Redesigning a nanobody against a dehydratase medium subunit

The target is the dehydratase medium subunit from Clostridium pasteurianum.

Target sequence: MKEKFNINKPTINVYFNPNIKDKNILNNILLGMEEESIPYKIEENSEKDSVKLGYIAAKNSKLEVGIGIGTDNIIVIHYSKLTLNNPLFKVKITDTKKNIRFIGANAARLVKKNPFKNMDFMY

Starting nanobody, numbered sequentially along the chain: QVQLQESGGGLVQAGGSLRLSCAVSGITVSDYQMYWYRQAPGKQRELVAIIISEDETFYADSAKGRFTISRDNTKNTVYLQMDNLKPEDTAVYYCNAFGNLESYWGQGTQVTVSS

In silico complex, binder last:
């Protein structure tokens, strides 16, 4: 019932594996998206591969953007116009909390087509 | 053997323009996401621009409104047109291709903007 009531609100989808080592990573990503005022939906998924998680998240997103967080020590920002193995960004999880927050902000900026915040995109 | 070769860098006065080229062999640029990055001495490498297709381009804050990424699929070459250059744009500029979970980098080309 409430899921159907919320189904009209477009969101960035964040899919994560429940066995990730540090769930504070998730919170920092969400803060980045809140900073940019873009709504999001969080969902657990048993998939361990961040690229696959990001891909499915993006394909299921009416905003065409997905974030995947598997057990592979990376965070993926995926875009619905790209194929599975061509994620837009792969970011290695590091100790830098600022970088993690910028991942969420940049996913939101992708939706808005705004210029990206400077961060180390690699991998 | 994939090779990315940047060219077009050099010394230019502030307010000037440069056009960087990235000639690519061993892969087809239209099959890859193409990126320009830059790195100034002592700083982290930063994103400048992305091209996925002619209609899908993205820019970093520092490049918005001044830089244009494009590609010529018949020449298998990616370009970065840089206008209204500032001393802060001084850096080594790198071309990057990403696809099929593979990443290829050029050796970089130096851009120096004098005041």
């Amino acid at each position: 019932m409430k899921e159907k009531f919320n189904i009209n609100k477009p969101t960035i989808n964040v899919y994560f594996n429940p066995n990730i080592k540090d769930k504070n990573i998730l919170n920092n990503i969400l803060l980045g998206m809140e900073e940019e005022s873009i709504p999001y939906k969080i969902e657990e998924n048993s998939e361990k591969d961040s690229v696959k998680l990001g891909y499915i998240a993006a394909k299921n997103s009416k905003l065409e953007v997905g974030i995947g967080i598997g057990t592979d020590n990376i965070i993926v920002i995926h875009y619905s116009k790209l194929t599975l193995n061509n994620p837009l960004f792969k970011v290695k999880i590091t100790d830098t909390k600022k970088n993690i927050r910028f991942i969420g902000a940049n996913a939101a900026r992708l939706v808005k087509k705004n210029p990206f915040k400077n961060m180390d995109f690699m991998y | 053997q994939v090779q990315l070769q940047e060219s077009g860098g050099g010394l230019v006065q502030a307010g000037g323009s440069l056009r960087l080229s990235c000639a690519v062999s061993g892969i087809t640029v239209s099959d890859y996401q193409m990126y320009w990055y830059r790195q100034a001495p002592g700083k982290q490498r930063e994103l400048v621009a992305i091209i996925i297709s002619e209609d899908e381009t993205f820019y970093a804050d520092s490049a918005k409104g001044r830089f244009t990424i494009s590609r010529d699929n018949t020449k298998n070459t990616v370009y970065l047109q840089m206008d209204n250059l500032k001393p802060e744009d001084t850096a080594v500029y790198y071309c990057n291709a990403f696809g099929n979970l593979e990443s290829y980098w050029g050796q970089g080309t130096q851009v120096t903007v004098s005041s």

All structures and outcomes described here are computed predictions, and none has been tested in an experiment.

The first mutant, Q33L+F58Y+F98S, is a much poorer predicted binder than the starting nanobody. In CDR1, Leu33 gives up the hydrogen bond from Gln33 to the backbone of target Pro87 and lies against target Leu82 and Leu88. In CDR2, Tyr58 keeps the contacts Phe58 had with target Leu110, Lys113 and Phe116. In CDR3, Phe98 rested on target Asn86, Pro87 and Tyr123, whereas the small Ser98 only grazes Asn86. The missing ring is a plausible cause, but three simultaneous replacements cannot be told apart.

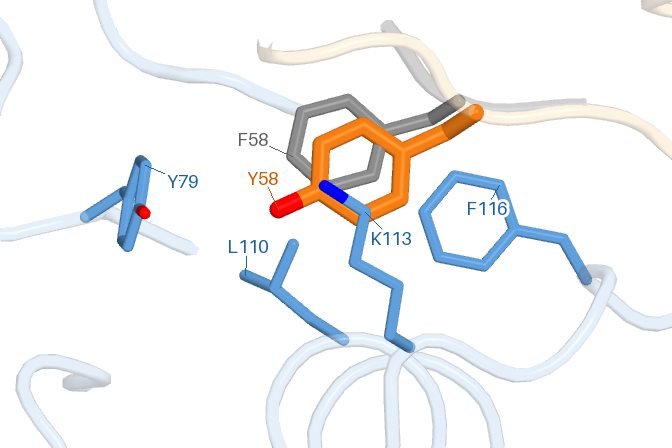
F58Y beside target Tyr79, Leu110, Lys113 and Phe116, with the old side chain in gray, the new one in orange and target residues in blue. Only one of the repeated predictions is pictured each time, with dashes for its possible hydrogen bonds; the text goes by what most predictions agree on, which may be fewer bonds.

F98Q alone gives a poorer predicted binder than the start. Gln98 just reaches target Asn86 and loses Pro87 and Tyr123. A flexible, polar side chain seems a weak substitute for a flat ring that can cover a proline and meet another aromatic residue.

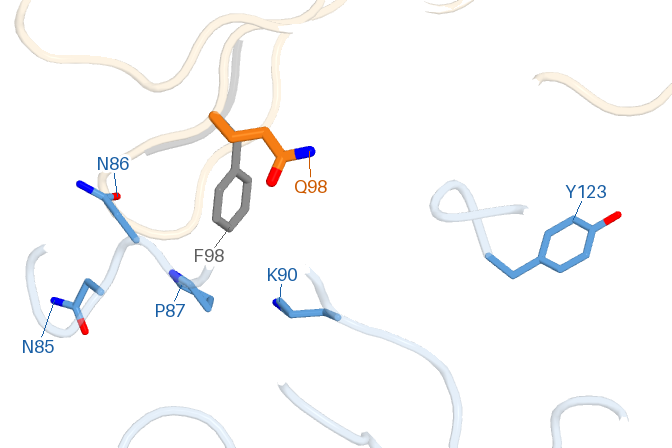
F98Q with target Asn86, Pro87 and Tyr123.

With I52E, the nanobody is a much poorer predicted binder, and it can no longer be placed reliably on the target. Ile52 in CDR2 lies against target Tyr79 and Leu82. A carboxylate there would probably have to shed water to sit against largely nonpolar surfaces, which is costly.

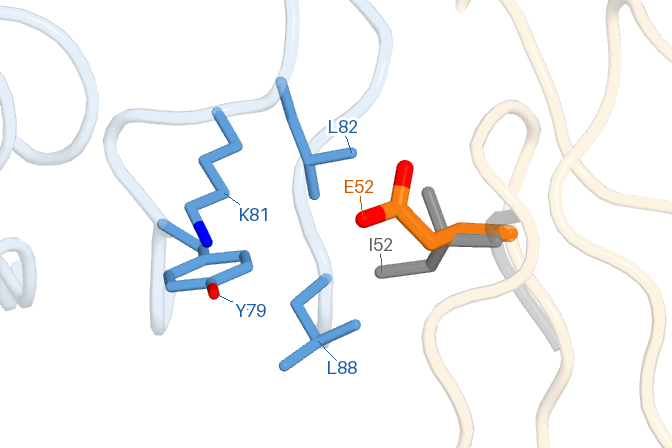
I52E laid onto the earlier design's pose, near target Tyr79, Lys81, Leu82 and Leu88.

The CDR3 replacement L101H makes a poorer predicted binder. Leu101 touches target Val51 and Asn85 and forms a backbone-to-backbone hydrogen bond with Asn85. His101 still touches and hydrogen-bonds to Asn85, but the backbone pairing and the Val51 contact are gone. Leucine appears to fit this spot better, even though the mutant gains a contact between binder Ala60 and target Phe116.

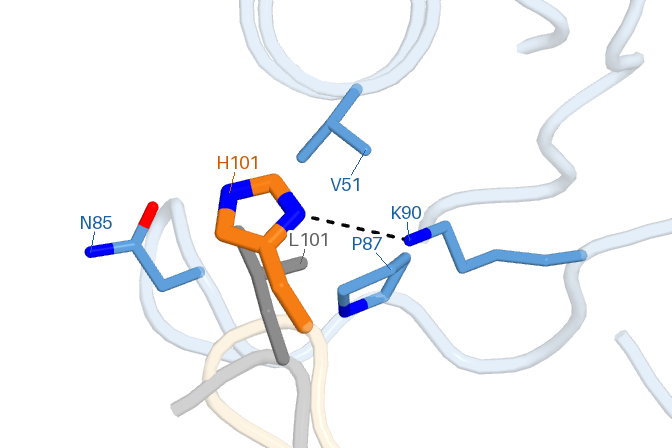
L101H with target Val51, Asn85 and Pro87.

I52R+F58M+G99L is a much poorer predicted binder, with no dependable docked arrangement. It alters the binder's contacts with target Tyr79 and Leu82 at position 52 and with Leu110, Lys113 and Phe116 at position 58, and adds bulk where Gly99 skims target Asn85 and Asn86. A charge at 52 is again a suspect, though this mutant does not isolate it.

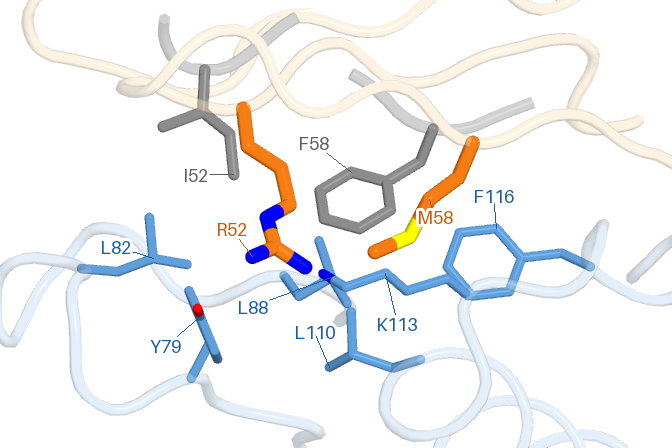
F58M and I52R with target Tyr79, Leu82, Leu110 and Phe116.

The combination F58Y+Y59M+F98L also yields a much poorer predicted binder whose position on the target is uncertain. Binder Tyr59 bonds to target Phe116 through its backbone, which methionine could in principle do too. Both F58Y and removal of the Phe98 ring recur from the first mutant, so either could be involved.

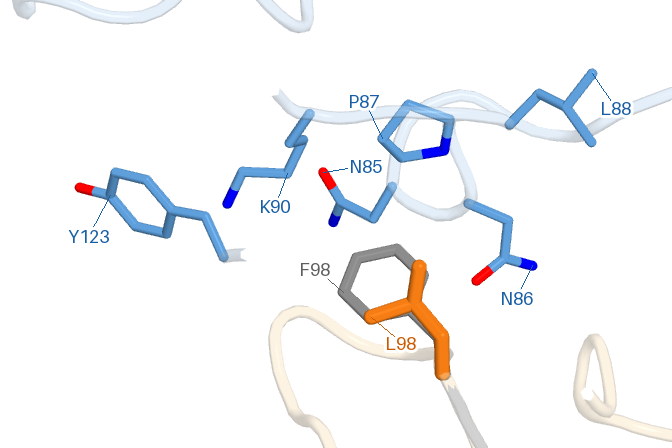
F98L laid onto the earlier design's pose, near target Asn86, Pro87 and Tyr123.

On its own, F58M is a better predicted binder and becomes the best design so far. Met58 keeps target Leu110 and Phe116 and exchanges Lys113 for Phe89, so a flexible nonpolar chain may settle into this hydrophobic patch more easily than a rigid ring. The neighbours adjust as well. Binder Leu47 gains a backbone hydrogen bond to target Asn118 and binder Ala60 meets Phe116, while binder Tyr37, Leu47 and Leu101 lose target Phe121, Phe89 and Val51, respectively.

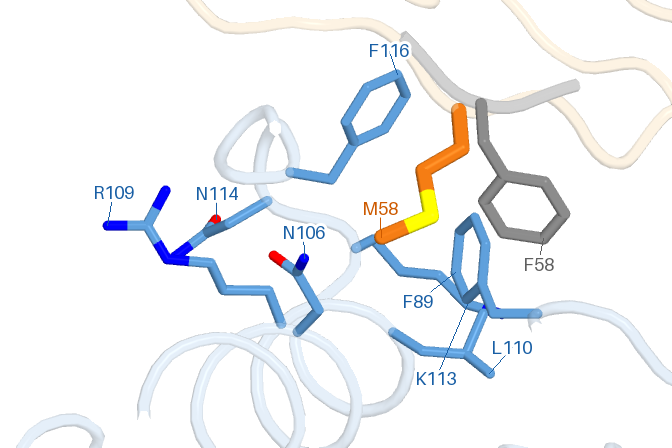
F58M with target Phe89, Leu110, Lys113 and Phe116.

Adding E56R to that design produces a much poorer predicted binder with no trustworthy placement. Glu56 in CDR2 lies against target Tyr79, hydrogen-bonds to it and forms a salt bridge with target Lys81. Arginine reverses the charge, probably turning attraction into repulsion.

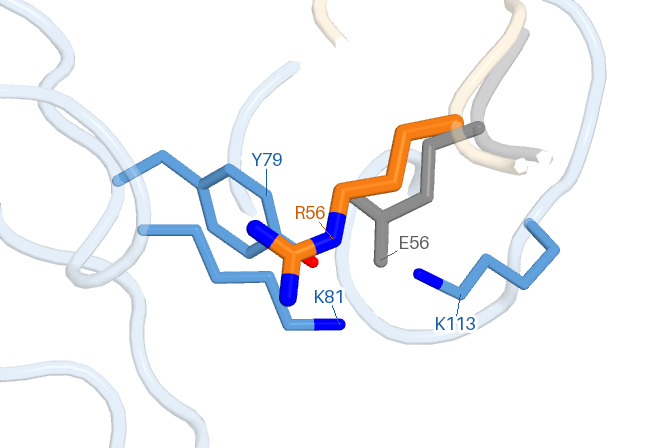
E56R laid onto the earlier design's pose, near target Tyr79, Lys81 and Lys113.

E54G gives a better predicted binder and joins F58M in the best design so far. Neither Glu54 nor Gly54 makes steady contact with the target, so direct contacts do not explain the gain. Glycine may let CDR2 turn more comfortably. Binder Met58 now reaches target Tyr79 and Leu88, and binder Leu47 regains Phe89 while losing its bond to Asn118. Binder Ile50 and Ala60 both lose target Phe116.

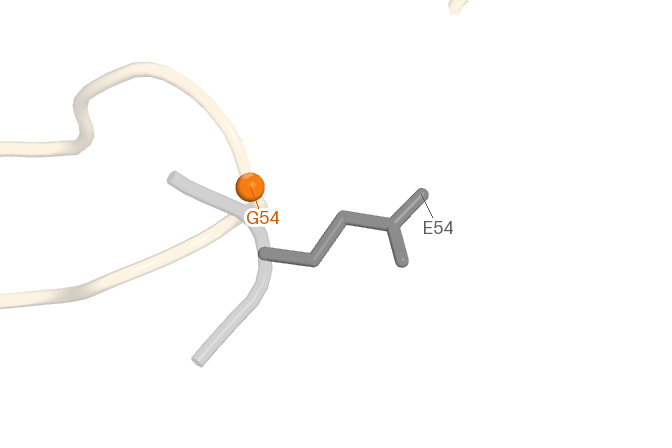
E54G, with no target residue close enough to be drawn.

The mutant M58E is a much poorer predicted binder than the best design so far, and its docking is unresolved. Met58 sits among target Tyr79, Leu88, Leu110 and Phe116. Glutamate is similar in length, but its charge is presumably unwelcome among these leucines and aromatic rings.

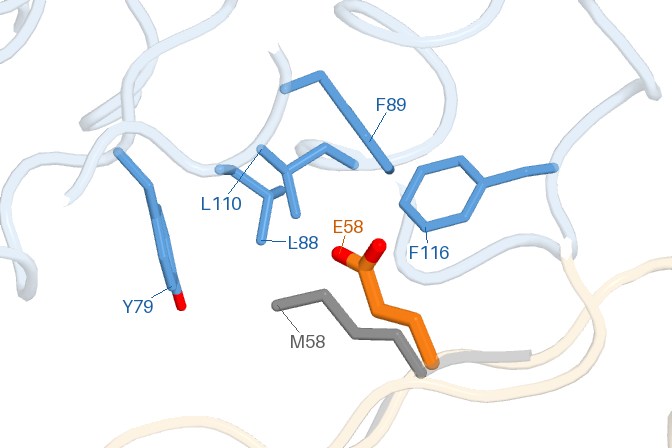
M58E laid onto the earlier design's pose, near target Tyr79, Leu88, Leu110 and Phe116.

Y35D, at the end of CDR1, likewise makes a much poorer predicted binder that finds no reliable position. Tyr35 hydrogen-bonds to the backbone of target Leu88. Aspartate is probably too short to span that distance, and it brings a charge close to a hydrophobic strand.

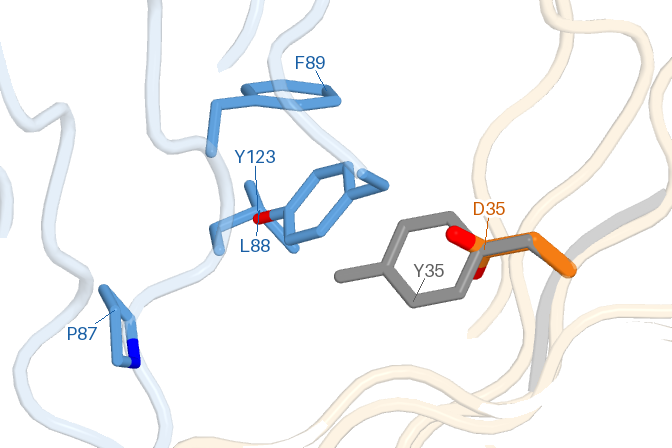
Y35D laid onto the earlier design's pose, near target Pro87, Leu88 and Phe89.

Together, S30R+Q33N+G99V give a much poorer predicted binder. Position 30 has no steady target contact before or after. The shorter Asn33 keeps target Leu82 and the bond to the Pro87 backbone but loses Asn86, which Val99 only brushes. Binder Phe98 also loses Asn86, binder Asn100 loses its backbone pairing with target Asn85, and binder Met58 leaves Tyr79. The hold on the target's Asn85 and Asn86 loop seems to loosen, with no single replacement clearly responsible.

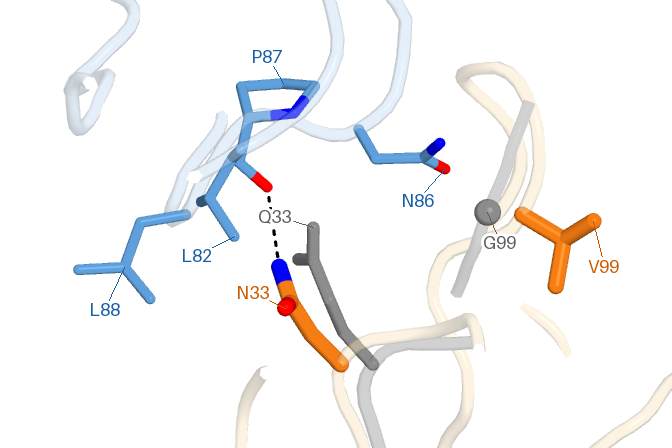
Q33N and G99V with target Leu82, Asn86, Pro87 and Leu88.

S53R+F98H+L101W is a poorer predicted binder. Arg53, like Ser53, makes no lasting contact. His98 only skims target Asn86 and Pro87, whereas Phe98 in the best design so far lies against both, along with Lys90 and Tyr123. Trp101 keeps target Val51 and Asn85, but binder residues 100 and 101 both lose their backbone pairing with Asn85. These losses echo the earlier single replacements at 98 and 101.

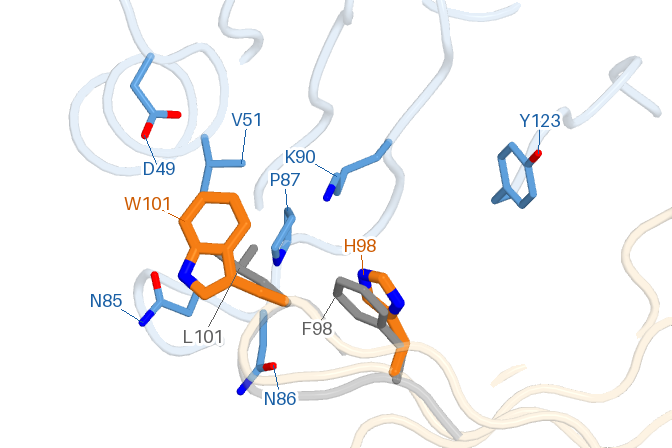
F98H and L101W with target Val51, Asn85, Asn86, Pro87 and Tyr123.

A much poorer predicted binder results from Q33L+G99L+N100D. Leu33 trades the bond to target Pro87 for contact with Leu88, while keeping Leu82 and Asn86. Leu99 hardly meets the target, and Asp100 keeps its backbone bond to target Asn86 but lacks the one Asn100 made with Asn85. Binder Asp61 also loses target Pro115. Bulk at 99 may distort CDR3, although the replacements are not separated here.

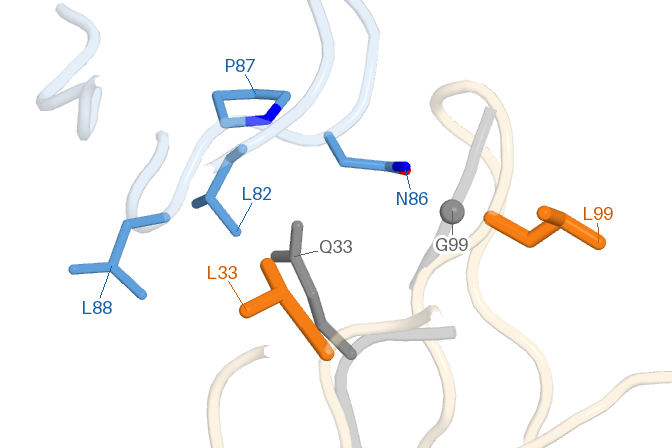
Q33L and G99L with target Leu82, Asn86, Pro87 and Leu88.

V29A+M58F+G99V is about as good a predicted binder as the best design so far, which is retained. Position 29 stays out of steady contact. Phe58 keeps target Leu110 and Phe116 but not Tyr79 or Leu88. With Val99 present, binder Asn100 again loses its pairing with target Asn85, while binder Gln33 gains a bond to the Asn86 backbone. Evidently neither valine at 99 nor the loss of that pairing is always costly.

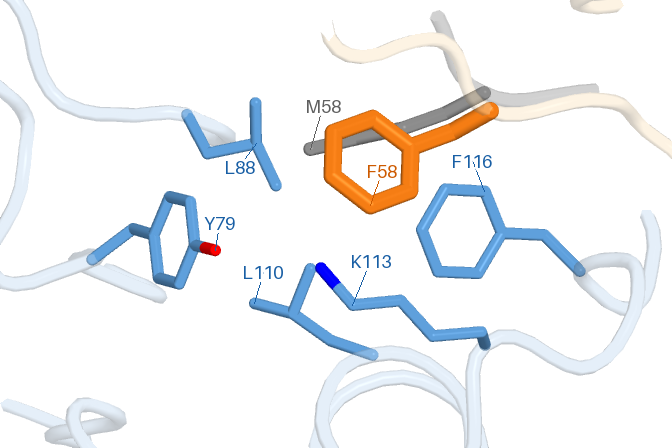
M58F with target Tyr79, Leu88, Leu110 and Phe116.

Q33L+S53P+N100D is a better predicted binder, and all three replacements enter the best design so far. Leu33 lies against target Leu82, Asn86 and Leu88, adding nonpolar contact in place of the Pro87 hydrogen bond. Pro53 lightly touches Leu82 and may stiffen CDR2. Asp100 keeps the backbone bonds to both target Asn85 and Asn86, though binder Asp61 loses Pro115. Compared with Q33L+G99L+N100D, this mutant has Pro53 and keeps Gly99, so the contrast lies in one or both of those choices.

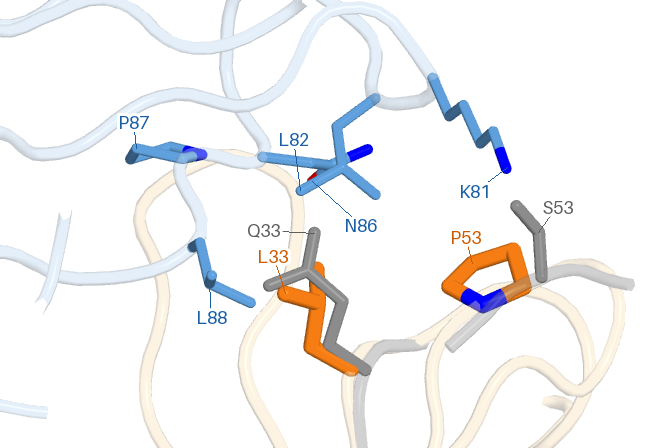
Q33L and S53P with target Leu82, Asn86, Pro87 and Leu88.

G99N leaves the design neither a better nor a poorer predicted binder, and Gly99 stays. Asn99 forms a hydrogen bond with target Asn86, which glycine only skimmed. The new bond may merely repay the cost of displacing water and restricting the loop.

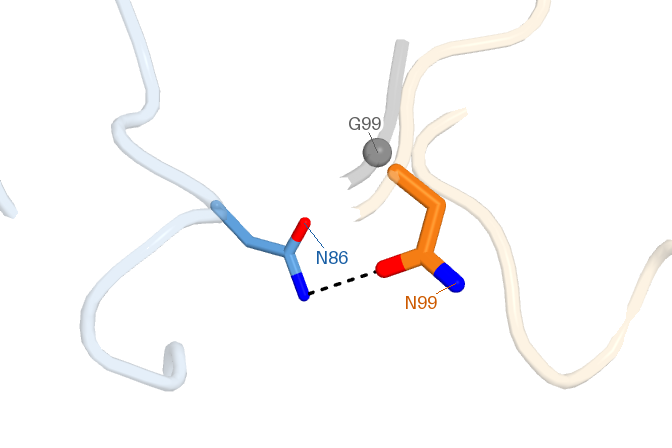
G99N with target Asn86.

With L33E+Y59F+D100N, the result is a poorer predicted binder. Glu33 keeps target Leu82 and Asn86 but loses Leu88, as does binder Ile50, while binder Leu101 gains target Pro87. Phe59 and Asn100 preserve their predecessors' backbone bonds. The charge beside two target leucines is therefore the likeliest cause, though it is not tested alone.

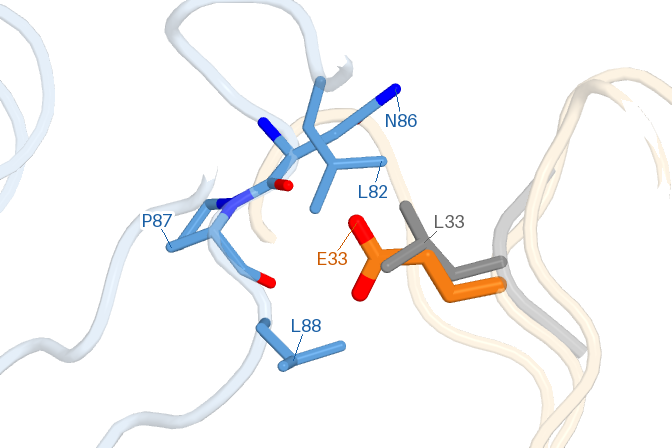
L33E with target Leu82, Asn86, Pro87 and Leu88.

The best design overall carries Q33L+S53P+E54G+F58M+N100D. It is a much better predicted binder than the start, and its interface is modelled with confidence.

Final sequence: QVQLQESGGGLVQAGGSLRLSCAVSGITVSDYLMYWYRQAPGKQRELVAIIIPGDETMYADSAKGRFTISRDNTKNTVYLQMDNLKPEDTAVYYCNAFGDLESYWGQGTQVTVSS

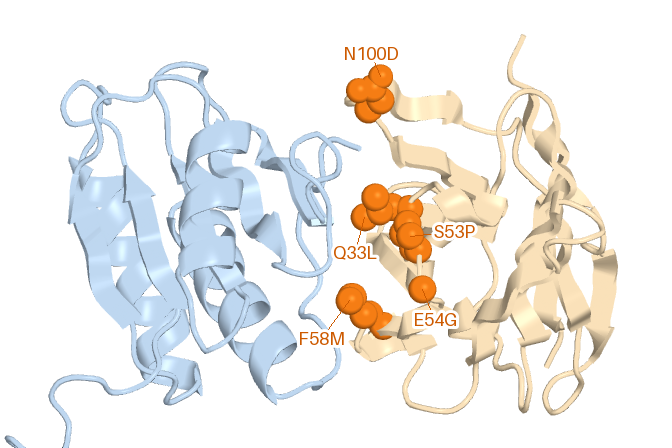
The whole final complex, with the target in pale blue, the binder in pale orange and side chains that differ from the start as orange spheres.

The predictions favor a binder that covers the target's Tyr79, Leu82, Leu88, Phe89, Leu110 and Phe116 with nonpolar side chains. Binder Leu33, Leu47, Ile50, Ile52 and Met58 do this, with methionine preferred to phenylalanine in the direct comparison at 58. In CDR3, they favor Phe98 over target Pro87 and Tyr123, and Leu101 against target Val51 and Asn85.

Around that core, the predictions favor a negative charge at binder 56, facing target Lys81 and Lys113, and Tyr35 reaching the backbone of target Leu88. The modelled interface also retains a salt bridge from binder Asp61 to target Arg109, and backbone bonds from binder 59 and 61 to target Phe116 and from binder 100 and 101 to the Asn85 and Asn86 loop. Glycine is favored at 54, and glycine or asparagine suits 99. The changes to avoid are charges at 52 or 58 and probably 33, a positive charge at 56, a short acidic residue at 35, smaller or polar residues at 98, histidine at 101 and possibly leucine at 99.